# Substitutions in a nanobody designed against a DUF2170 family protein

The target was a DUF2170 family protein from an unclassified Shewanella.

Target sequence: MNLHAIANKLNALSAEQALSMQFDCYPIAGDVEVLQVNILGREELPIFLSVTDNQILCITYLWGKDEVIADKQFEMMSAMLELNIPMPLSAFASIDNKYVLYGALSTQADIQQIAQELTVLSDNCLEVIDEMADYLI

Starting nanobody, numbered sequentially rather than by an antibody scheme: QVKLQESGGGLVQPGESLTLSCAVSVRNIRLVAIGWYRQAPGKQREMVASILLAGILEYLDSVKGRFTVSRDNTKNTVKLQMNSLKPEDTAIYYCNAVSFKGKEKYHYWGQGTQVTVSS

The predicted pose of the binder on its target:
């Protein structure tokens, strides 16, 4: 399923209130196709979705590497690695000098699986921001 | 809670610039989304520029390229640099903060500061 199809289905099912969360999806222009996914009531926490040959990738940005207390960087990364196991359906990673939470799905995932991943990712992001606040400048 | 205090409004001519400032009383400004909204007489309040969680910037289409929002985490302030001002930018500008406690979302508003661009 391509990004256009995902956006149309999420928007249509959200308009019908057929999902547990309401999504508002729109494409972002750029070198690589990306879909911005907003969850109603959580527009302050956008999710970015892309499709590669191998996976559907859902990403939410946390903070920059330069926003971490310098002598706590190693402790924070260790905590992130430890949280990757108990945290459901999401994991910590880094992209271009930023820490992220991400989830990856098969390109064969259906729209219910995609909606679940987006919902869980958003919930995890809220929890992580609270739990990791003491590492930030 | 979160307390917000705007400053920097005033009367200017078209094409001039203003800088609005919002002092934010919060322990960690990174944990709140901070934005500028405006309300012109007889119109609905609209988002102008926001710093979302994770520092992502969002702008109203009509101000892109003219307005810049920025955050100073050491001074707990958010600034809106408004360049190339037009009469249609005339409004009361409000600072807004959004915080989450668990899944509960909370909104906080400042008192507003008047920006008037003479015709």
């Amino acid at each position: 399923m391509n990004l256009h199809a995902i956006a149309n289905k999420l928007n249509a099912l959200s308009a019908e209130q057929a999902l547990s969360m309401q999504f508002d999806c729109y494409p972002i222009a750029g070198d690589v196709e990306v879909l911005q996914v907003n969850i109603l009531g959580r527009e302050e926490l956008p999710i970015f979705l892309s499709v590669t040959d191998n996976q559907i990738l859902c990403i939410t940005y946390l903070w920059g590497k330069d926003e971490v207390i310098a002598d706590k960087q190693f402790e924070m990364m260790s905590a992130m690695l430890e949280l990757n196991i108990p945290m459901p359906l999401s994991a910590f990673a880094s992209i271009d000098n930023k820490y992220v939470l991400y989830g990856a799905l098969s390109t064969q995932a259906d729209i219910q699986q995609i909606a679940q991943e987006l919902t869980v990712l958003s919930d995890n992001c809220l929890e992580v921001i609270d739990e990791m606040a003491d590492y930030l400048i | 809670q979160v307390k917000l205090q705007e400053s920097g409004g005033g009367l200017v001519q078209p094409g001039e610039s203003l800088t609005l400032s919002c002092a934010v009383s919060v322990r960690n400004i990174r944990l709140v989304a901070i934005g500028w909204y405006r309300q012109a007489p007889g119109k609905q309040r609209e988002m102008v520029a926001s710093i979302l969680l994770a520092g992502i910037l969002e702008y109203l289409d009509s101000v892109k390229g003219r307005f810049t929002v920025s955050r100073d985490n050491t001074k707990n302030t958010v600034k809106l640099q408004m360049n190339s001002l037009k009469p249609e930018d005339t409004a009361i500008y409000y600072c807004n903060a959004v915080s989450f406690k668990g899944k509960e979302k909370y909104h906080y508003w400042g008192q507003g500061t008047q920006v008037t661009v003479s015709s």

All structures and binding effects described here were computed, and none was measured.

## Leu53Lys

Leu53, in the binder's CDR2 loop, lay against target Glu44 and Leu45 and shared a backbone hydrogen bond with Glu44. With lysine in its place, predicted affinity fell far below that of the starting design. No reliable pose emerged, so one can only infer that a charge suited this partly nonpolar site poorly. The starting sequence remained the working design.

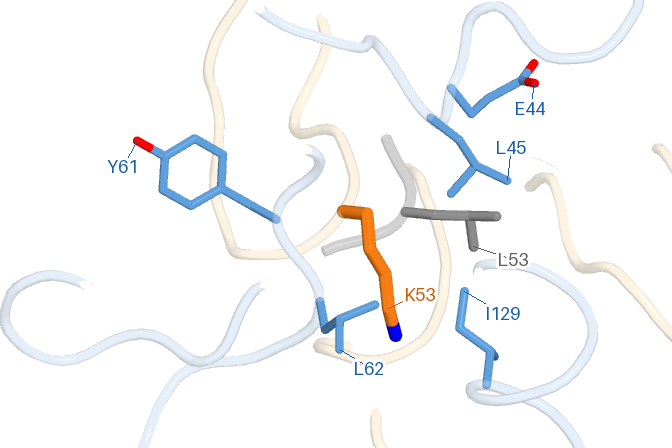
Leu53Lys, with the old side chain gray, the new one orange, and target residues including Glu44, Leu45 and Leu62 blue. These views use one predicted model apiece and draw its polar contacts as dashes; the text counts only contacts that most of the models share.

## Arg30Trp

Arg30 in CDR1 formed a salt bridge with target Glu67, touched Leu136 and Ile137, and hydrogen-bonded to the Ile137 backbone. Modelled binding for the tryptophan variant was stronger than for the working design.

Trp30 lost the salt bridge but kept the hydrogen bond and contact with Glu67. Binder Arg27 gained a salt bridge to target Asp134, and binder Leu31 reached target Trp63 and Leu136, so the benefit may have come from the surrounding loop resettling. The substitution was carried forward.

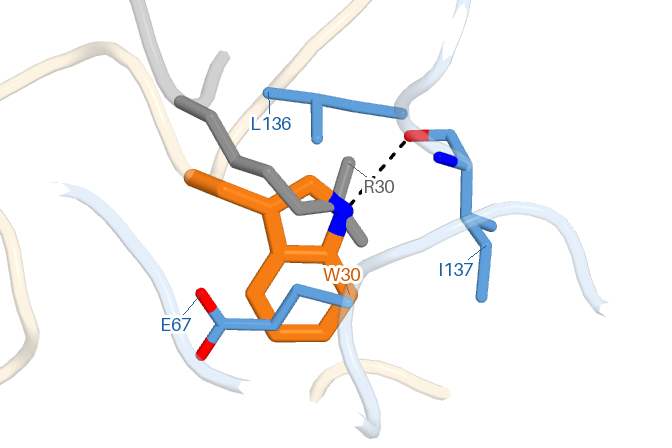
Arg30Trp with target Glu67, Leu136 and Ile137.

## Phe100Tyr

Phe100 in CDR3 rested on target Arg42, Leu45 and Leu126. The predicted consequence of substituting tyrosine was preserved binding. Tyr100 kept those contacts and added hydrogen bonds to target Glu44 and the Gly41 backbone. Polar groups must give up water to form such bonds, which may have cancelled the benefit. Phenylalanine stayed.

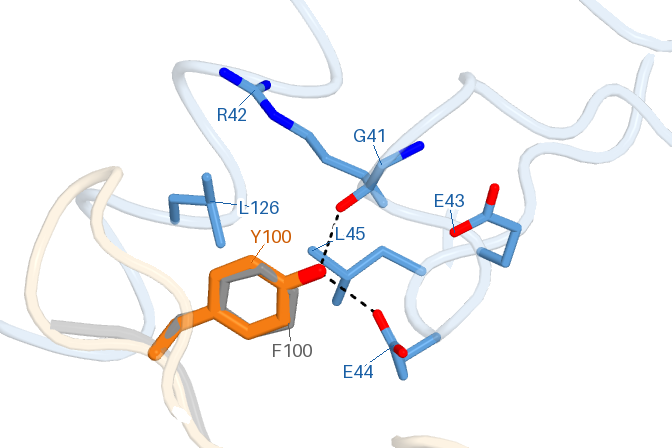
Phe100Tyr with target Gly41, Arg42, Glu44, Leu45 and Leu126.

## Glu58Ile

Glu58 in CDR2 only grazed target Gln36. The isoleucine variant was predicted to keep about the affinity of the working design. Ile58 was equally peripheral, and a backbone hydrogen bond gained at binder Ala54 may have offset one lost at binder Leu53. The substitution was not adopted.

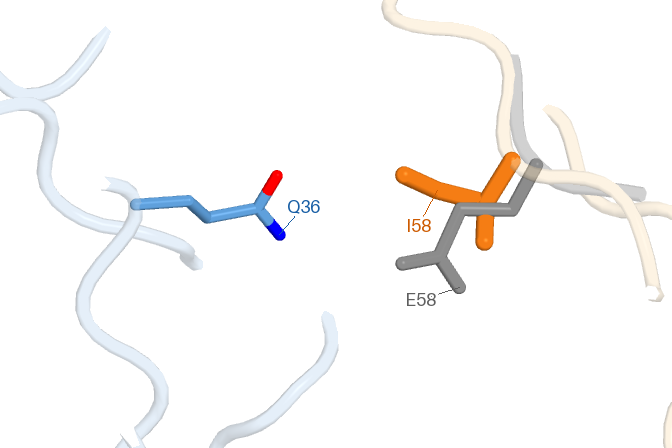
Glu58Ile beside target Gln36.

## Leu31Val

Leu31 in CDR1 contacted target Trp63, Ile129, Ala133 and Leu136. When it was shortened to valine, computed affinity rose above that of the working design.

Val31 itself made no lasting contact with the target. Instead, binder Trp30, Val32 and Leu53 gained contacts with target Leu136, Leu45 and Leu62, respectively, while the salt bridge from binder Arg27 and the backbone hydrogen bond from Leu53 disappeared. The smaller, beta-branched residue probably let its neighbours sit better on the nonpolar surface. Val31 joined Trp30 in the working design.

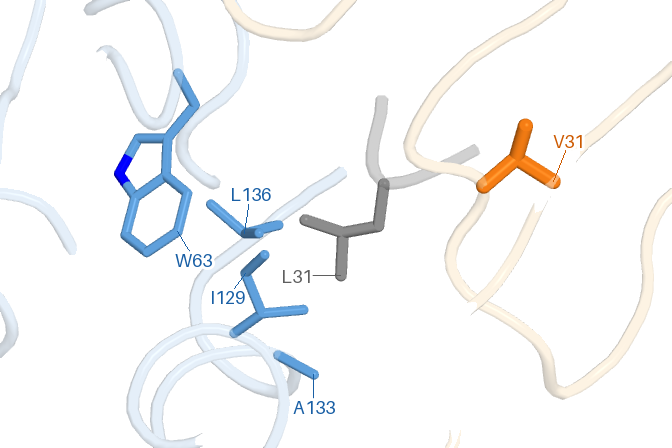
Leu31Val with target Trp63, Ile129, Ala133 and Leu136.

## Phe100Tyr alongside Val31

Binder Phe100 still lay against target Arg42, Leu45 and Leu126 when tyrosine was tried again. Predicted binding strength was roughly level with the working design. The hydrogen bonds to target Gly41 and Glu44 returned, this time without the Arg42 contact, again suggesting little net value in the hydroxyl. Phe100 was retained.

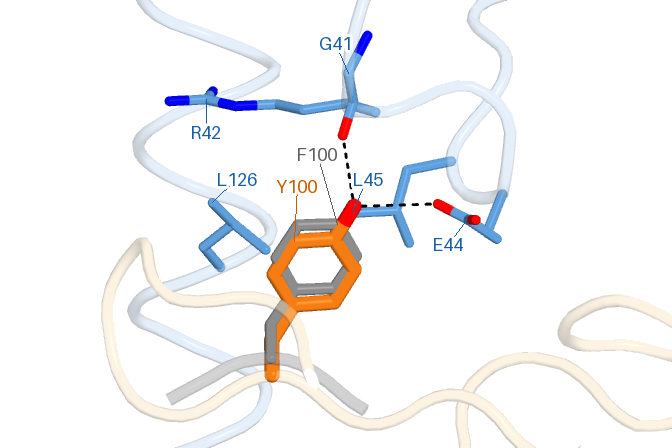
Phe100Tyr among target Gly41, Arg42, Glu44, Leu45 and Leu126.

## Ala54Met

Ala54 in CDR2 touched target Tyr61, Trp63 and Lys98, with a backbone hydrogen bond to Lys98. Substituting methionine weakened computed binding. Met54 additionally reached target Gly64, but the hydrogen bond vanished and binder Ile56 left target Tyr61. The longer side chain may have prevented a close approach of the loop, and alanine was kept.

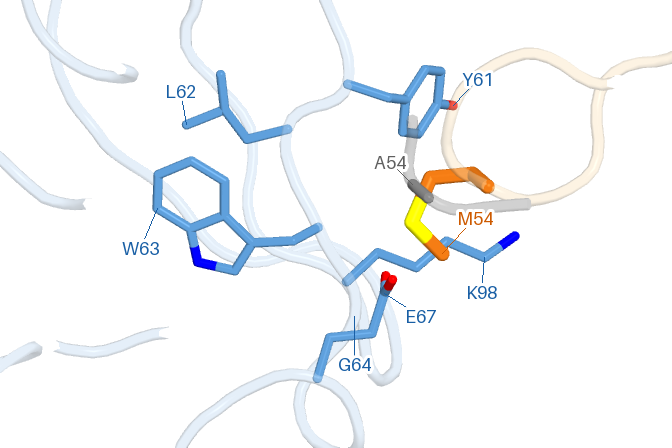
Ala54Met with target Tyr61, Trp63, Gly64 and Lys98.

## His107Phe

His107 in CDR3 made only glancing contact with target Glu44. The phenylalanine variant was expected to bind about as well as the working design. The new ring also scarcely reached Glu44, probably explaining the tolerance, although binder Lys105 lost its packing against that residue. Histidine stayed.

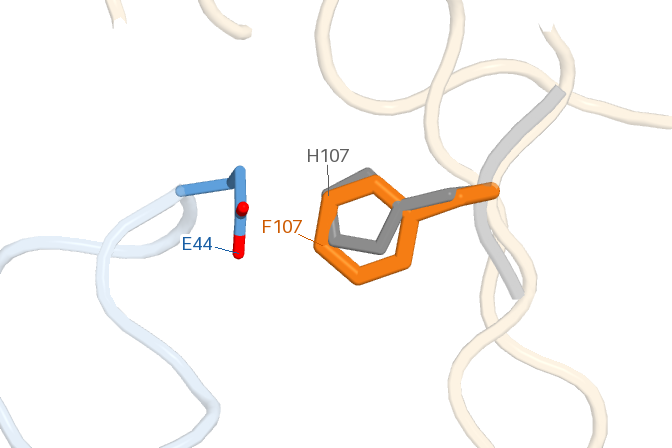
His107Phe near target Glu44.

## Val98Gly

Val98 in CDR3 sat against target Glu44. With glycine there, predicted affinity dropped sharply, and the variant was set aside. The binder could not be placed with confidence, leaving no contacts to interpret. Removing the side chain may have spoiled a close fit and made the base of the loop more flexible.

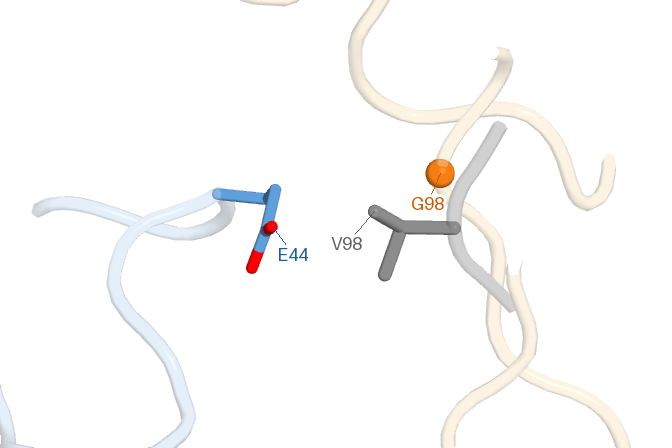
Val98Gly with target Glu44.

## Ala54Lys

Binder Ala54, nestled against target Tyr61, Trp63 and Lys98, was next replaced by lysine. Modelled binding was weaker than for the working design. The pose shifted, Lys54 touched only Tyr61, and binder Leu52 lost target Glu44 and Pro46. As with methionine, size was a likely problem, perhaps compounded by repulsion from target Lys98. Ala54 remained.

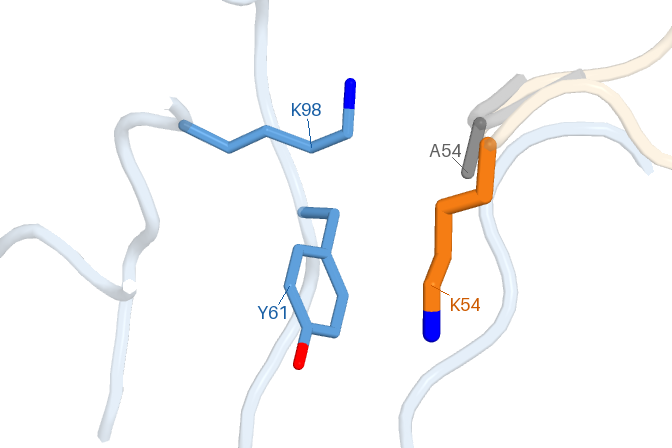
Ala54Lys with target Tyr61 and Lys98, the old binder superimposed on the new pose.

## Leu52Ile

Leu52 in CDR2 contacted target Glu44 and Pro46. The predicted consequence of changing it to isoleucine was weakened binding. Ile52 kept only Glu44, and binder Ala54 lost its contact with target Tyr61 and its hydrogen bond to Lys98. Branching closer to the backbone may have disturbed how CDR2 sat. Leucine was retained.

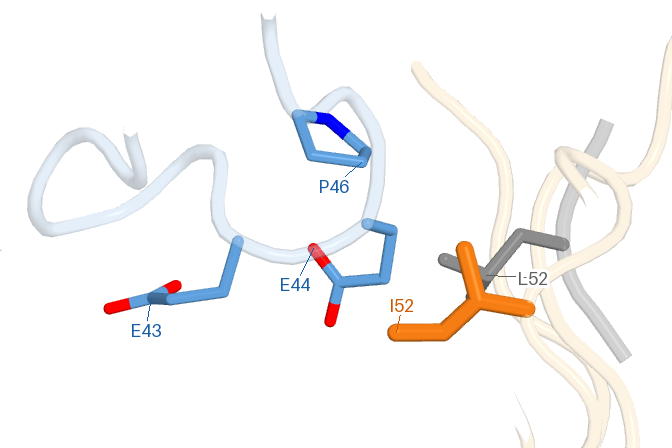
Leu52Ile with target Glu43, Glu44 and Pro46.

## Val98Leu

Binder Val98, resting on target Glu44, was enlarged to leucine. The variant was predicted to lose a great deal of affinity and was dropped. Leu98 still touched Glu44, but binder Leu52, Ala54 and Ile56 each lost an interaction, even as Trp30 gained others. Together with the glycine result, this suggested a narrow size tolerance at position 98.

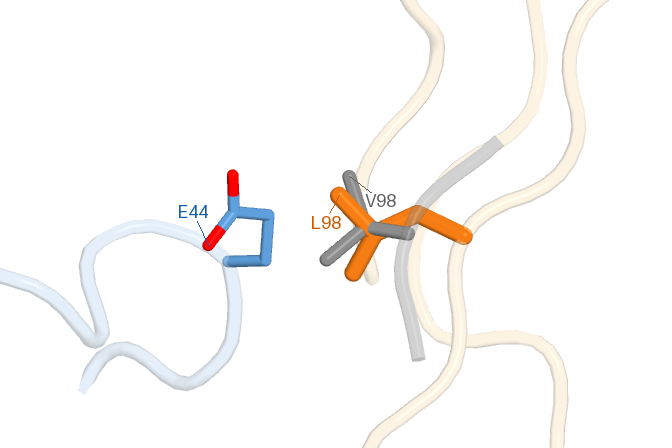
Val98Leu beside target Glu44.

## Leu53Trp

Binder Leu53 now lay against target Leu62. With tryptophan substituted, computed affinity was greatly lowered.

Trp53 touched target Leu62, Trp63, Glu67 and Lys98 and made hydrogen bonds to Leu62 and Lys98. However, binder Ala54 lost its hold on Lys98, and binder Ile56 left target Tyr61. The bulky ring seemed to gain contacts at its neighbours' expense, a reminder to judge the whole loop. Leu53 stayed.

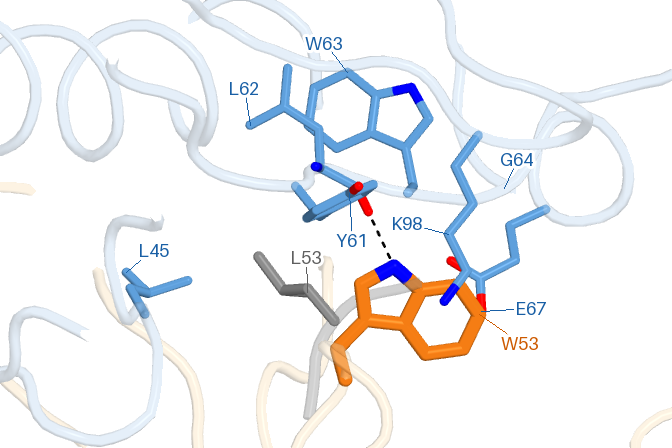
Leu53Trp with target Leu62, Trp63, Glu67 and Lys98.

## Trp30Arg

Binder Trp30, by now touching target Ile129 and Leu136, was changed back to arginine. Predicted binding strength was higher than for the working design, and the reversion was carried forward.

Arg30 touched the same residues. Binder Leu53 gained target Ile129, while binder Gly102 and Lys103 lost interactions with target Asp130 and Leu126, respectively. These contacts did not clearly explain the gain. Tryptophan had been favored beside Leu31, so the preference at position 30 apparently depended on its neighbour.

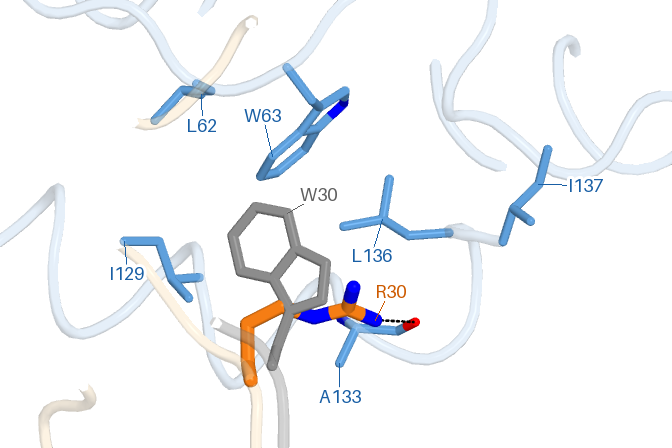
Trp30Arg with target Ile129, Ala133, Leu136 and Ile137.

## Val32Ile

Val32 in CDR1 touched target Leu45. Substituting isoleucine left modelled binding essentially unchanged. Ile32 also reached target Glu44 and Ile129, but binder Leu53 lost contact with Leu45, so packing was probably just redistributed. Valine was kept.

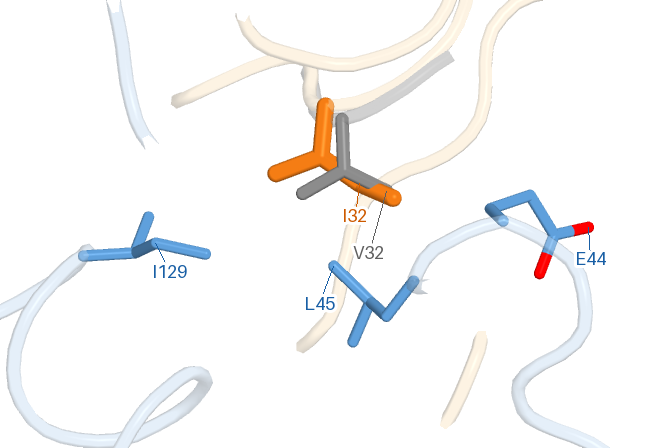
Val32Ile with target Glu44, Leu45 and Ile129.

## Val98Leu alongside Arg30

Binder Val98, still against target Glu44, was again replaced by leucine. The variant was predicted to lose affinity, though less severely than before. Leu98 kept the Glu44 contact, while binder Val32 lost target Leu45. Extra bulk again seemed to disturb packing elsewhere, and Val98 remained.

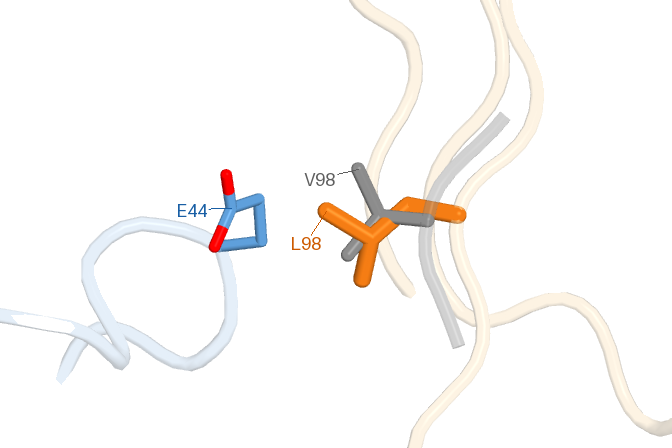
Val98Leu next to target Glu44.

## Lys103Arg

Lys103 in CDR3 formed a salt bridge with target Asp123 while lying near the positively charged target Arg42. With arginine there, computed affinity was neither clearly raised nor lowered. Both the salt bridge and the like-charge proximity persisted, suggesting that the two cations were interchangeable. Lysine stayed.

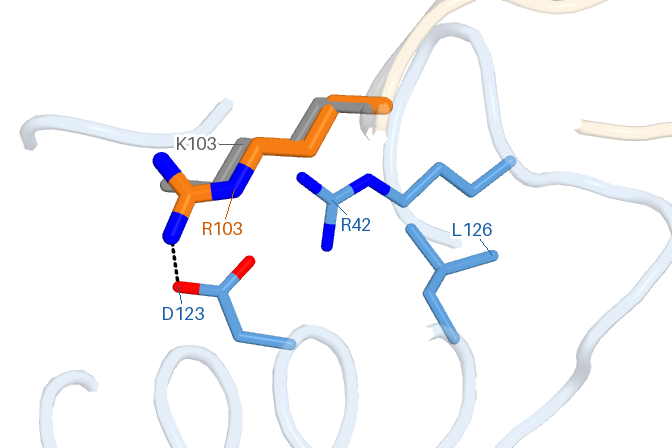
Lys103Arg with target Arg42, Asp123 and Leu126.

## Leu52Ile alongside Arg30

Binder Leu52 still contacted target Glu44 and Pro46 when isoleucine was retried. Predicted binding strength was lower than for the working design. Ile52 kept both contacts this time, but binder Leu53 lost target Leu62. In both backgrounds, then, the beta branch appeared to unsettle nearby CDR2 residues. Leucine was retained.

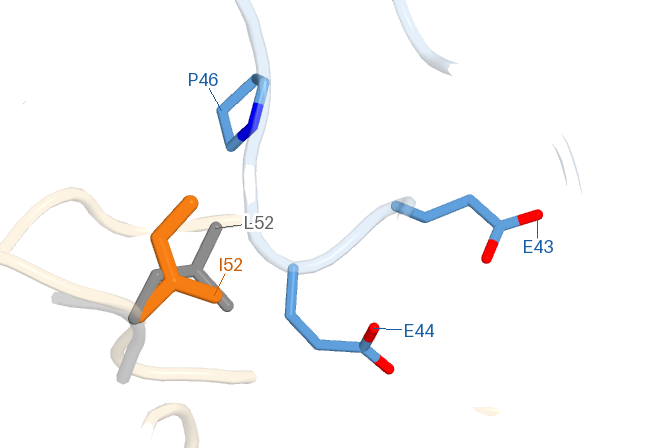
Leu52Ile beside target Glu43, Glu44 and Pro46.

## What the predictions favor against this target

The best design overall: QVKLQESGGGLVQPGESLTLSCAVSVRNIRVVAIGWYRQAPGKQREMVASILLAGILEYLDSVKGRFTVSRDNTKNTVKLQMNSLKPEDTAIYYCNAVSFKGKEKYHYWGQGTQVTVSS

Because position 30 had reverted, this design differed from the start only by Leu31Val. It was predicted to bind far better than the start, with a confidently modelled interface.

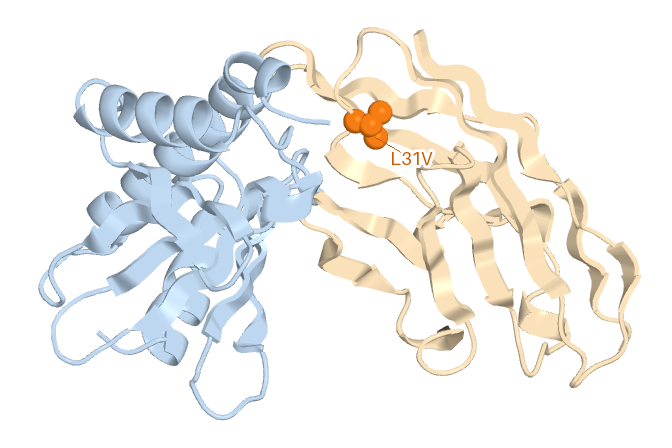
The whole final complex, with the target pale blue, the binder pale orange and the Leu31Val side chain as orange spheres.

The predictions favored a binder that surrounds target Glu44, using Ala33, Leu52 and Val98 for packing and a positive Lys105 for salt bridges to both Glu44 and target Glu43. Nonpolar side chains carried much of the rest: binder Val32, Leu53 and Phe100 converged on target Leu45, Leu53 also reached target Leu62 and Ile129, and binder Ile56 covered target Phe48 and Tyr61.

On the binder, the models preferred valine at 31 paired with arginine at 30, leucines at 52 and 53, a small alanine at 54, and valine at 98. They accepted phenylalanine or tyrosine at 100, valine or isoleucine at 32, and lysine or arginine at 103 opposite target Asp123. Peripheral positions 58 and 107 tolerated the substitutions tried.

The predictions argued against isoleucine at 52, lysine or a bulky ring at 53, long side chains at 54, and either removing or enlarging the side chain at 98. Across these variants, they seemed to reward how well neighbouring residues fitted together more than extra contacts at any one position.